The starting design is a 79-residue minibinder that lays its first and third helices against a HicB family antitoxin from a type II toxin-antitoxin system of Desulfobacteria. All structures and binding changes described here are computed predictions, with nothing measured at the bench.

Target sequence: MKRNADYYAALPYRVEITAIAEEEGGGYLARLPQFGRLGIVGDGETPEEALRELEAAKRERFAEYLAEGRAIPEPETEEEDFSGRFVVRLPKFLHRELVSAARRNEVSLNQYVVTLLTVNWRDDKIGGRLERLES

Starting binder sequence: SVTREDLLQNMDNVFHLIEKVEKTELSEEEKEKFEEMKKEMDKIVSEENYEDPEEVEKELFKILIPLRRIRKAGRERNA

In silico complex, binder last:
């Protein structure tokens, strides 16, 4: 099974679009961050033109990679970018309270914390609480 | 942050674009800009100590964008 440049160009790589500073020429830059800042890019006077240029650049660069025998990574998914595992350091009193609450609800500490995060992650008022903790 | 490996890859990407621009029919004004960009690239490459990799990446970006634009203009005239 042979995969050509059109195959890779159709894959759902994440795209980032940013404005180019006026002193750097103005306009918009579209890029595939998975390939580095300057690897596969398009630019234009509008975001739409930058995207069209990016599509052309994708096909050109992927064809070049294949001709050179270089591997082309397939798109990373959000799940692949985020393991779901990270370390949080808590005040000792809060750690104890979370353990106690998990026991009262007959779930693991991990499940209890996941539930709290799931219910609350869309709360716009977190910013005010973070400000209070820093002061 | 920009690693040394990232920086070398960025330089390779700019050199690759330079090769494509060399194969593009350019106006006299565009040829002058192209020569200017090549001189700037030579200056960046001649530095042996990249103490500020993020600044070097910004310098490469300032070369990349004009090169892309003169190449596009040349290709559109020949289309």
């Amino acid at each position: 099974m042979k995969r050509n440049a059109d195959y890779y160009a159709a894959l759902p790589y994440r795209v980032e679009i940013t404005a180019i500073a006026e002193e750097e020429g103005g306009g918009y830059l579209a890029r595939l961050p998975q390939f580095g800042r300057l690897g596969i890019v398009g630019d234009g006077e509008t975001p739409e033109e930058a995207l069209r240029e990016l599509e052309a650049a994708k096909r050109e660069r992927f064809a070049e990679y294949l001709a050179e025998g270089r591997a082309i990574p397939e798109p990373e998914t959000e799940e692949e970018d985020f393991s779901g595992r990270f370390v949080v350091r808590l005040p000792k009193f809060l750690h104890r309270e979370l353990v106690s609450a998990a026991r009262r609800n007959e779930v693991s500490l991990n499940q209890y914390v996941v539930t709290l995060l799931t219910v609350n992650w869309r709360d716009d008022k977190i910013g005010g609480r973070l400000e209070r903790l820093e002061s | 942050s920009v690693t040394r490996e990232d920086l070398l890859q960025n330089m390779d990407n700019v050199f690759h674009l330079i090769e494509k621009v060399e194969k593009t029919e350019l106006s006299e004004e565009e040829k002058e800009k192209f020569e200017e960009m090549k001189k700037e690239m030579d200056k960046i490459v001649s530095e042996e100590n990249y103490e500020d990799p993020e600044e070097v990446e910004k310098e490469l970006f300032k070369i990349l964008i004009p090169l892309r634009r003169i190449r596009k203009a040349g290709r559109e005239r020949n289309a």

On the binder's helix 1, N10 and N13 rest against target L38, N13 and H16 hydrogen-bond to target R61, and K20 pairs with target E60 and E64. On helix 3, F61 sits among target I20, E24, L29 and L38. Farther along, the basic R68, R69, R71 and K72 face an acidic surface formed by target D43, E49, E53 and E60.

Each step alters the parent sequence, meaning the best design so far. Residues belong to the binder unless marked as the target's.

## Step 1: positions 61 and 71

Swapping F to H at position 61 and R to H at position 71 gives a large predicted loss. The smaller, more polar H61 keeps target L29 and L38 but lets go of target I20 and E24, while H71 lacks the arginine's salt bridge to target E60. Either swap could be responsible, and neither is kept.

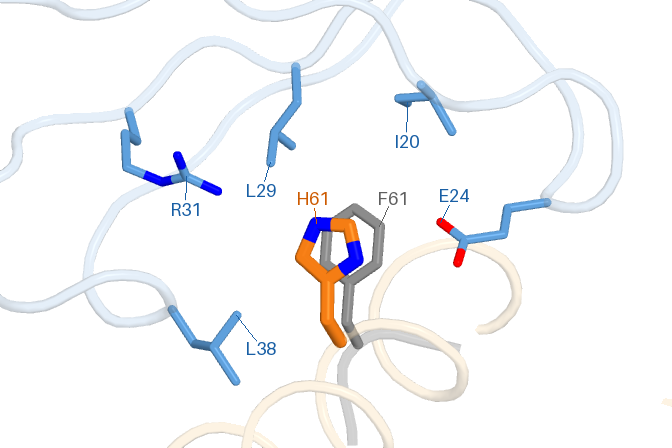
F to H at position 61, with the old side chain gray, the new one orange, and target I20, E24, L29, R31 and L38 blue. Throughout, dashed lines are the polar contacts of just the one model drawn; the discussion ignores those that don't recur across predictions.

## Step 2: position 61

A single swap, F to Y at position 61, brings a predicted loss. Tyrosine still meets target E24, L29 and L38, though no longer target I20. Its only addition is a hydroxyl, so a polar group on the ring may be unwelcome in this mostly hydrophobic patch. F61 stays.

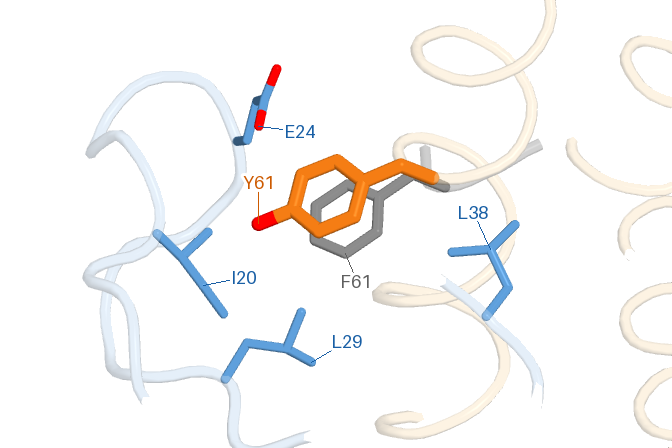
F to Y at position 61, beside target I20, E24, L29 and L38.

## Step 3: position 68

With R to V at position 68, the predicted loss is large. The arginine lies along target strand residues V41 and G42, hydrogen-bonds to the backbone of the former, and makes salt bridges with target D43 and E53. Short, uncharged valine only grazes the strand. A new salt bridge from R75 to target E53 apparently cannot compensate, and the swap is dropped.

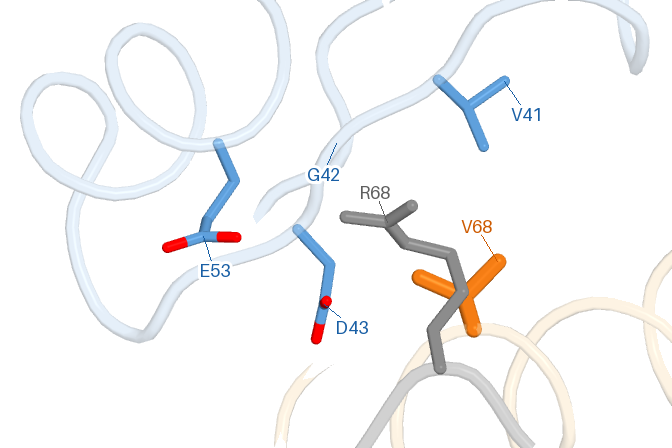
R to V at position 68, with target V41, G42, D43 and E53.

## Step 4: positions 64 and 68

Combining L to F at position 64 with R to P at position 68 also produces a large predicted loss. F64 presses against target L38 and V41, which leucine only brushes, but P68 gives up the arginine's hydrogen bond and both salt bridges. Proline lacks a backbone NH and may also strain helix 3. The pair is discarded, leaving the effect of F64 alone unknown.

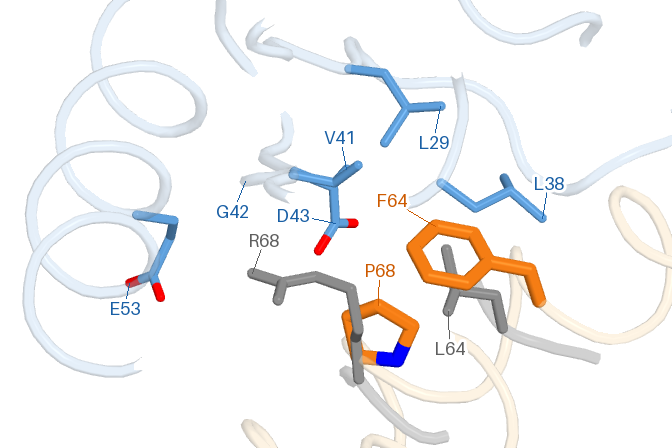
R to P at position 68 and L to F at position 64, near target L29, L38, V41, G42, D43 and E53.

## Step 5: positions 13 and 71

The swaps N to E at position 13 and R to H at position 71 lead to a predicted loss. E13 stays against target L38 and G39 and turns a hydrogen bond with target R61 into a salt bridge. H71 again forfeits the bridge to target E60. That is a plausible cost, although E13 may contribute too. The parent sequence stands.

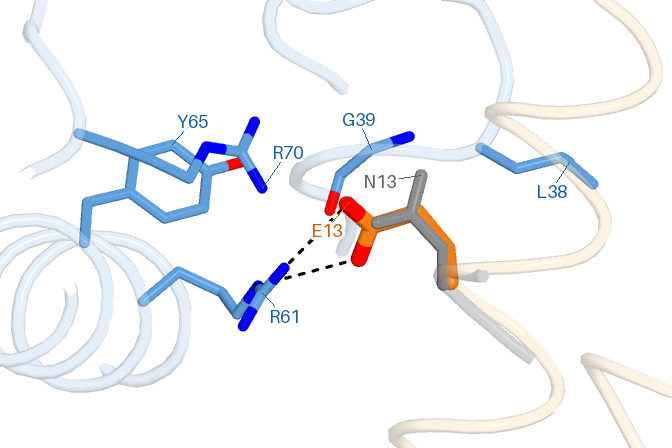
N to E at position 13, among target L38, G39, R61, Y65 and R70.

## Step 6: positions 9 and 69

Changing Q to D at position 9 and R to L at position 69 causes a large predicted loss. Previously without a lasting contact, position 9 now touches target F35, hydrogen-bonds to target Y65 and pairs with target R70. Leucine, however, cannot replace the bonds from R69 to target D43 and the backbone of target G25 and G26. Their removal probably outweighs the additions, and both swaps are set aside.

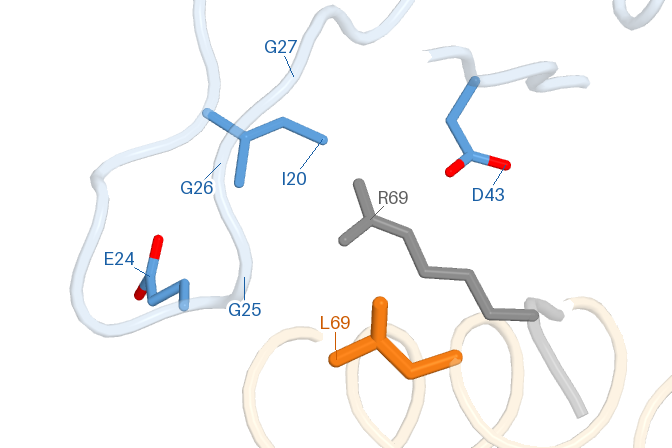
R to L at position 69, with target I20, E24, G25, G26, G27 and D43.

## Step 7: positions 69 and 72

For R to N at position 69 with K to H at position 72, the result is a large predicted loss. In the parent sequence, R69 pairs with target D43, and K72 with target E49 and E53. The variant cannot be placed reliably on the target, so its contacts are unknown. Removing two positive charges opposite an acidic surface is a likely explanation. Neither swap survives.

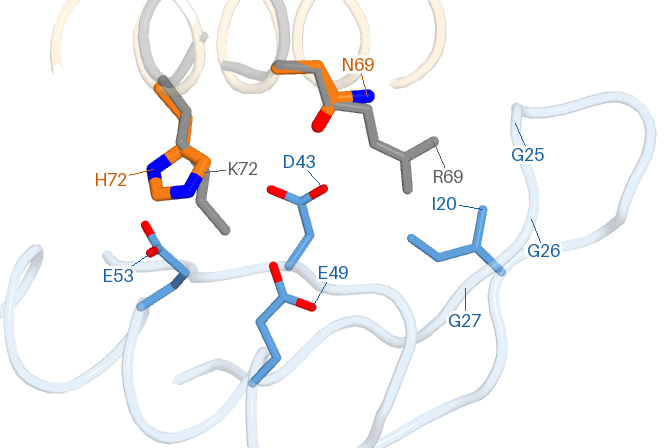
R to N at position 69 and K to H at position 72, overlaid on the parent sequence's pose near target G25, G26, D43, E49 and E53.

## Step 8: position 61

Swapping F to L at position 61 leaves predicted binding about the same. Of the ring's four partners, leucine retains only target L38. Elsewhere, V2 and D6 meet target R37, and R75 pairs with target E60. Set beside the tyrosine result, this suggests that nonpolar character matters more here than an aromatic ring. With no gain, the parent sequence keeps F61.

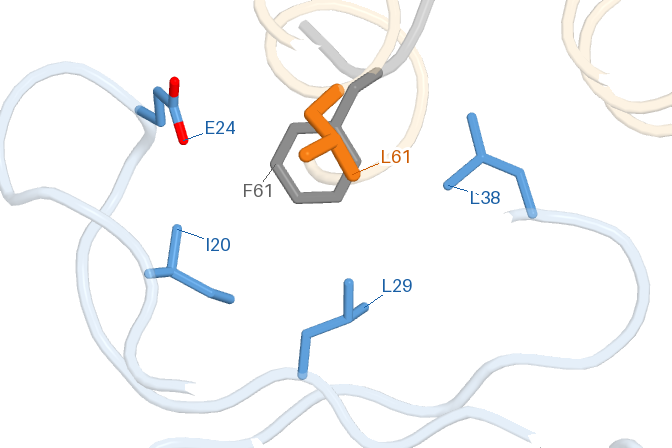
F to L at position 61, facing target I20, E24, L29 and L38.

## Step 9: positions 61 and 69

Together, F to M at position 61 and R to Q at position 69 make little predicted difference. Methionine preserves hydrophobic contact with target L29 and L38. Q69 loses the bonds to the target's glycine loop but hydrogen-bonds to target D43 in place of the salt bridge, so a neutral polar link may suffice in this setting. Neither swap is adopted.

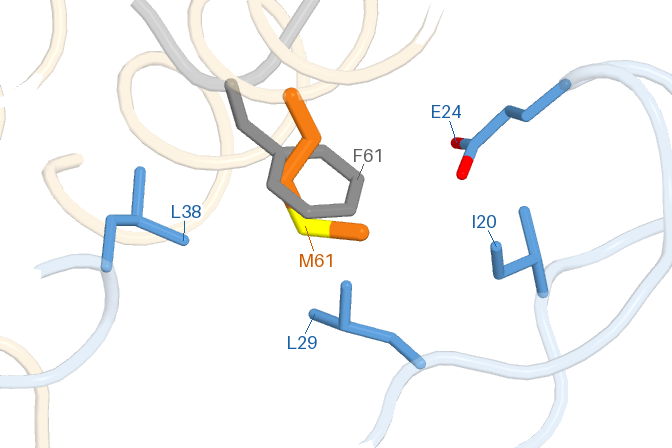
F to M at position 61, with target I20, E24, L29 and L38.

## Step 10: positions 16 and 27

The pair H to N at position 16 and S to N at position 27 yields a predicted gain. N16 keeps the histidine's hydrogen bonds to target R61 and E64 without lying as closely against them. Position 27, in a loop, has no stable target contact before or after. The contacts do not explain the gain or show which swap supplies it. Both enter the parent sequence.

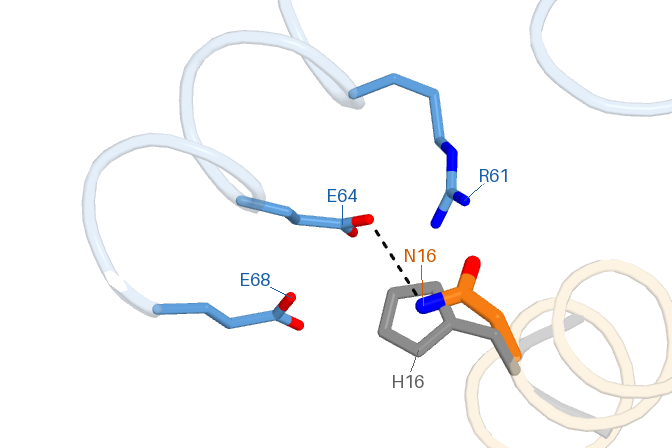
H to N at position 16, beside target R61, E64 and E68.

## Step 11: position 68

Changing R to Y at position 68 results in a large predicted loss. Tyrosine reaches target G42 and D43 and hydrogen-bonds to target E53, yet both salt bridges and the backbone bond to target V41 disappear. Bulk and a hydroxyl seem poor substitutes for arginine's charged tip, which can serve several partners at once. R68 remains.

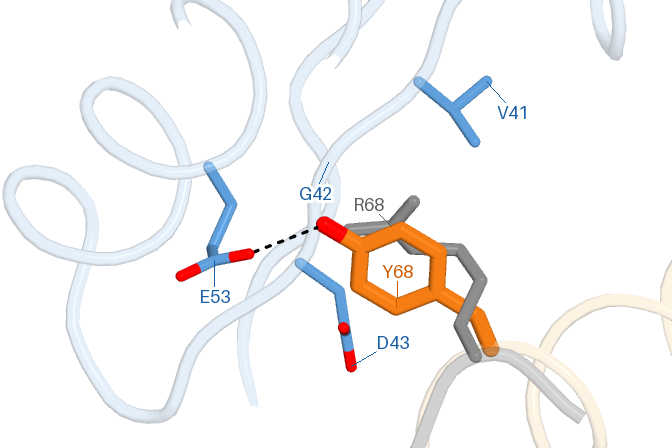
R to Y at position 68, against target V41, G42, D43 and E53.

## Step 12: position 10

The swap N to S at position 10 delivers a predicted gain. Serine maintains contact with target L38 and adds a hydrogen bond to its backbone. Nearby, D6 now meets target G36 and Q9 engages target F35 and Y65, while N13 leaves target L38 and N16 loses its two hydrogen bonds. The smaller side chain may let helix 1 settle more favorably against the target loop. S10 is carried forward.

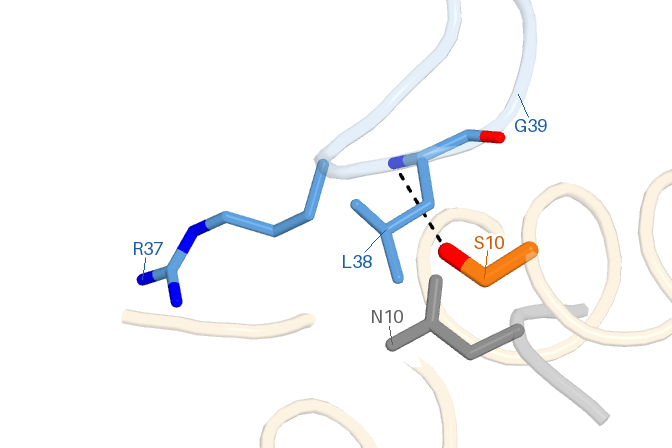
N to S at position 10, next to target R37, L38 and G39.

## Step 13: position 6

After D to S at position 6, predicted binding holds roughly level. Serine exchanges the aspartate's contact with target G36 for a hydrogen bond to the backbone of target R37. Q9 shifts its own hydrogen bond from target Y65 to the backbone of target G36. These trades appear to balance, and D6 is retained.

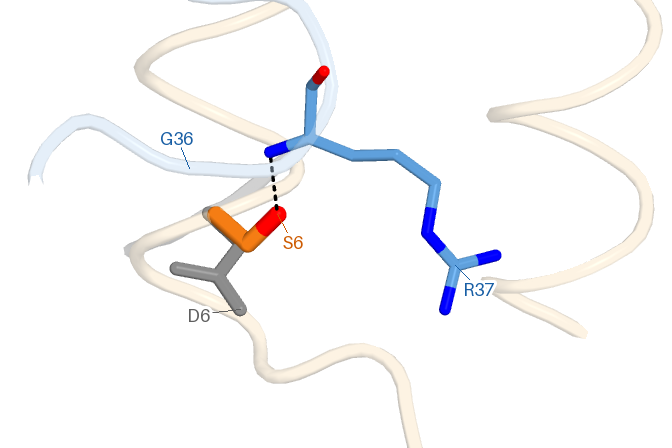
D to S at position 6, with target G36 and R37.

## Step 14: positions 2 and 57

Swapping V to A at position 2 and E to Q at position 57 is essentially neutral in the prediction. Alanine loses the valine's contact with target R37, whereas Q57 leans on that arginine as glutamate does. Neither the valine's bulk nor the glutamate's charge seems essential. The parent sequence is unchanged.

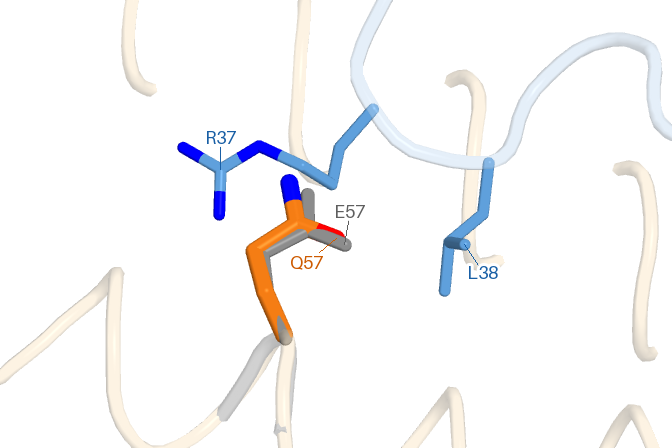
E to Q at position 57, near target R37 and L38.

## Step 15: positions 12 and 68

With D to Y at position 12 and R to M at position 68, a large predicted loss follows. D12 makes salt bridges with target R61 and R70, while tyrosine offers only a hydrogen bond to the latter. Methionine covers target V41, G42 and D43 without any of the arginine's polar bonds. Both helices thus lose charge pairing, either of which could matter, and the swaps are rejected.

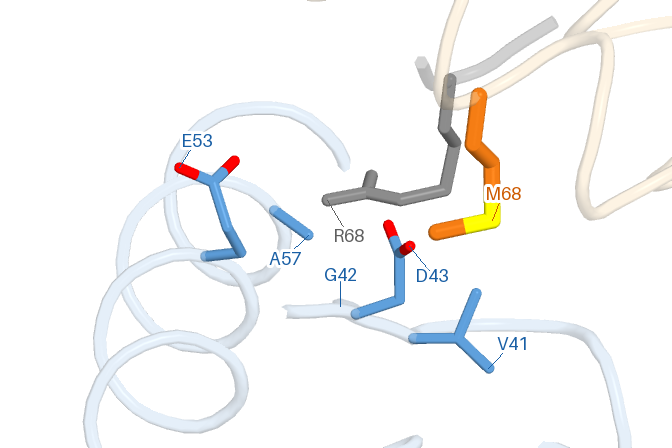
R to M at position 68, with target V41, G42, D43, E53 and A57.

## Step 16: positions 61 and 68

Pairing F to L at position 61 with R to L at position 68 gives a predicted loss. L61 only skims its patch, and L68 touches target V41 and D43 without hydrogen bonds or salt bridges. Since L61 alone is tolerated in step 8, position 68 is the likelier cause. The contacts leave unclear why this loss is milder than the others involving R68. Neither swap is kept.

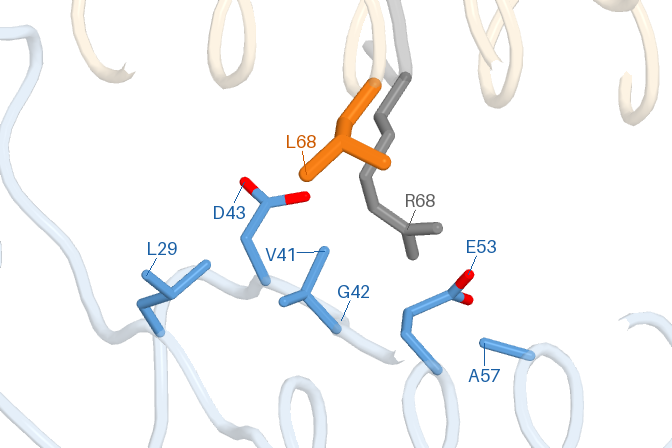
R to L at position 68, among target L29, V41, G42, D43, E53 and A57.

## Step 17: position 65

The swap I to L at position 65 has no clear predicted effect. Leucine stays against target D43 and also reaches target I20, while F61 slips off target E24 and L64 moves from target L38 to target V41. A differently branched side chain of equal size seems merely to redistribute the packing. I65 stays.

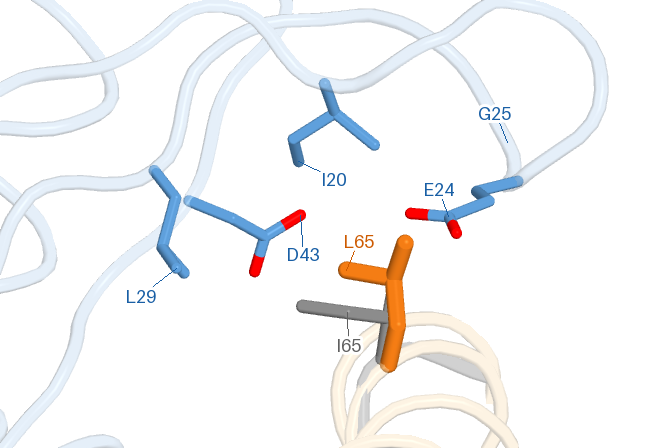
I to L at position 65, with target I20, E24, G25, L29 and D43.

## Step 18: position 72

Changing K to R at position 72 brings neither a predicted gain nor a loss. Both residues form a salt bridge with target E53, but arginine leaves target E49 for the side chain and backbone of target D43. This acidic surface appears to accept either positive group, and the parent sequence keeps K72.

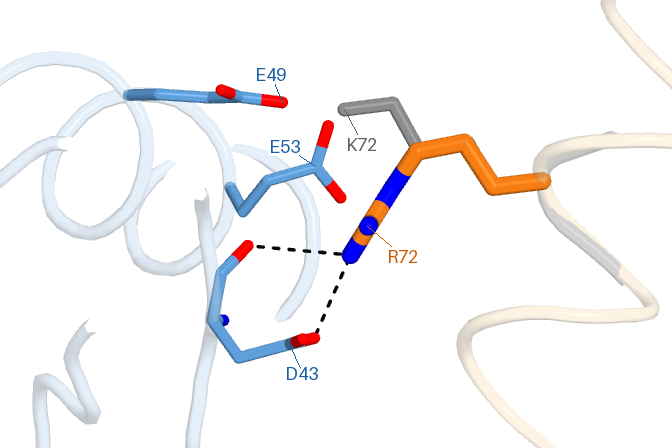
K to R at position 72, facing target D43, E49 and E53.

## Step 19: position 10

With S to A at position 10, the prediction is about unchanged. Alanine rests on target L38 without the serine's backbone hydrogen bond, and E57 takes over from E54 in pairing with target R37. The gain in step 12 may therefore owe more to small size than to the hydroxyl. S10 is retained.

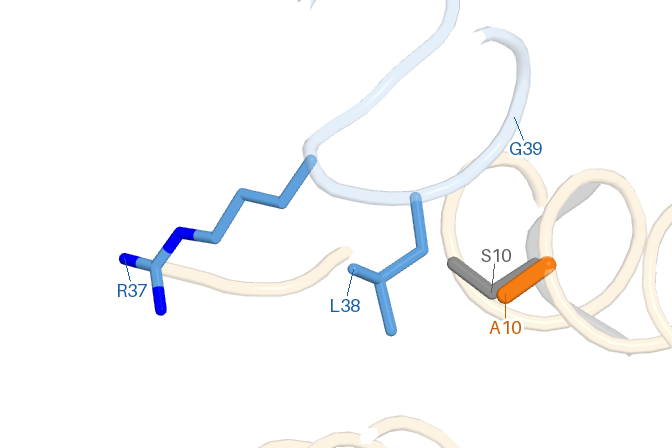
S to A at position 10, beside target R37, L38 and G39.

## The final design

The best design overall comes from step 12 and represents a predicted gain over the start, with a confidently modelled interface. It carries N to S at position 10, H to N at position 16 and S to N at position 27.

Final binder sequence: SVTREDLLQSMDNVFNLIEKVEKTELNEEEKEKFEEMKKEMDKIVSEENYEDPEEVEKELFKILIPLRRIRKAGRERNA

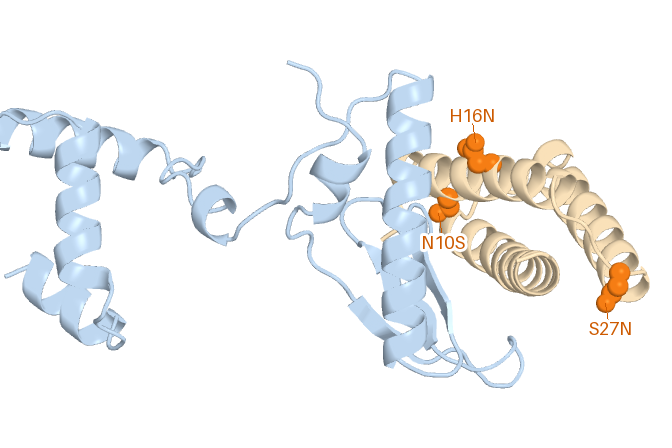
The whole final complex, with the target pale blue, the binder pale orange and side chains that differ from the start as orange spheres.

## What this target wants

Above all, the predictions favor positive charge on helix 3, opposite the target's acidic surface. Arginine at position 68 is the clearest preference, joining the backbone of target V41 to target D43 and E53; every variant without it shows a predicted loss. Position 69 appears to need a polar side chain that reaches target D43, either arginine or, alongside M61, glutamine. Position 72 accepts lysine or arginine. R71 seems worth keeping for target E60, although it is never changed alone.

At position 61, the predictions favor a nonpolar side chain against target L38 and its neighbors, with phenylalanine, leucine and, in a paired swap, methionine all tolerated. Position 65 takes isoleucine or leucine. On helix 1, they favor a small residue at position 10, serine or alanine, with polar neighbors such as D12 and N13 facing target R61. N16 is supported only together with N27, while positions 2, 6 and 57 tolerate the swaps tried.

The changes to avoid, by these predictions, are replacing R68, putting a polar ring at position 61, and stripping helix 3 of its polar links to the target, even when new contacts appear elsewhere.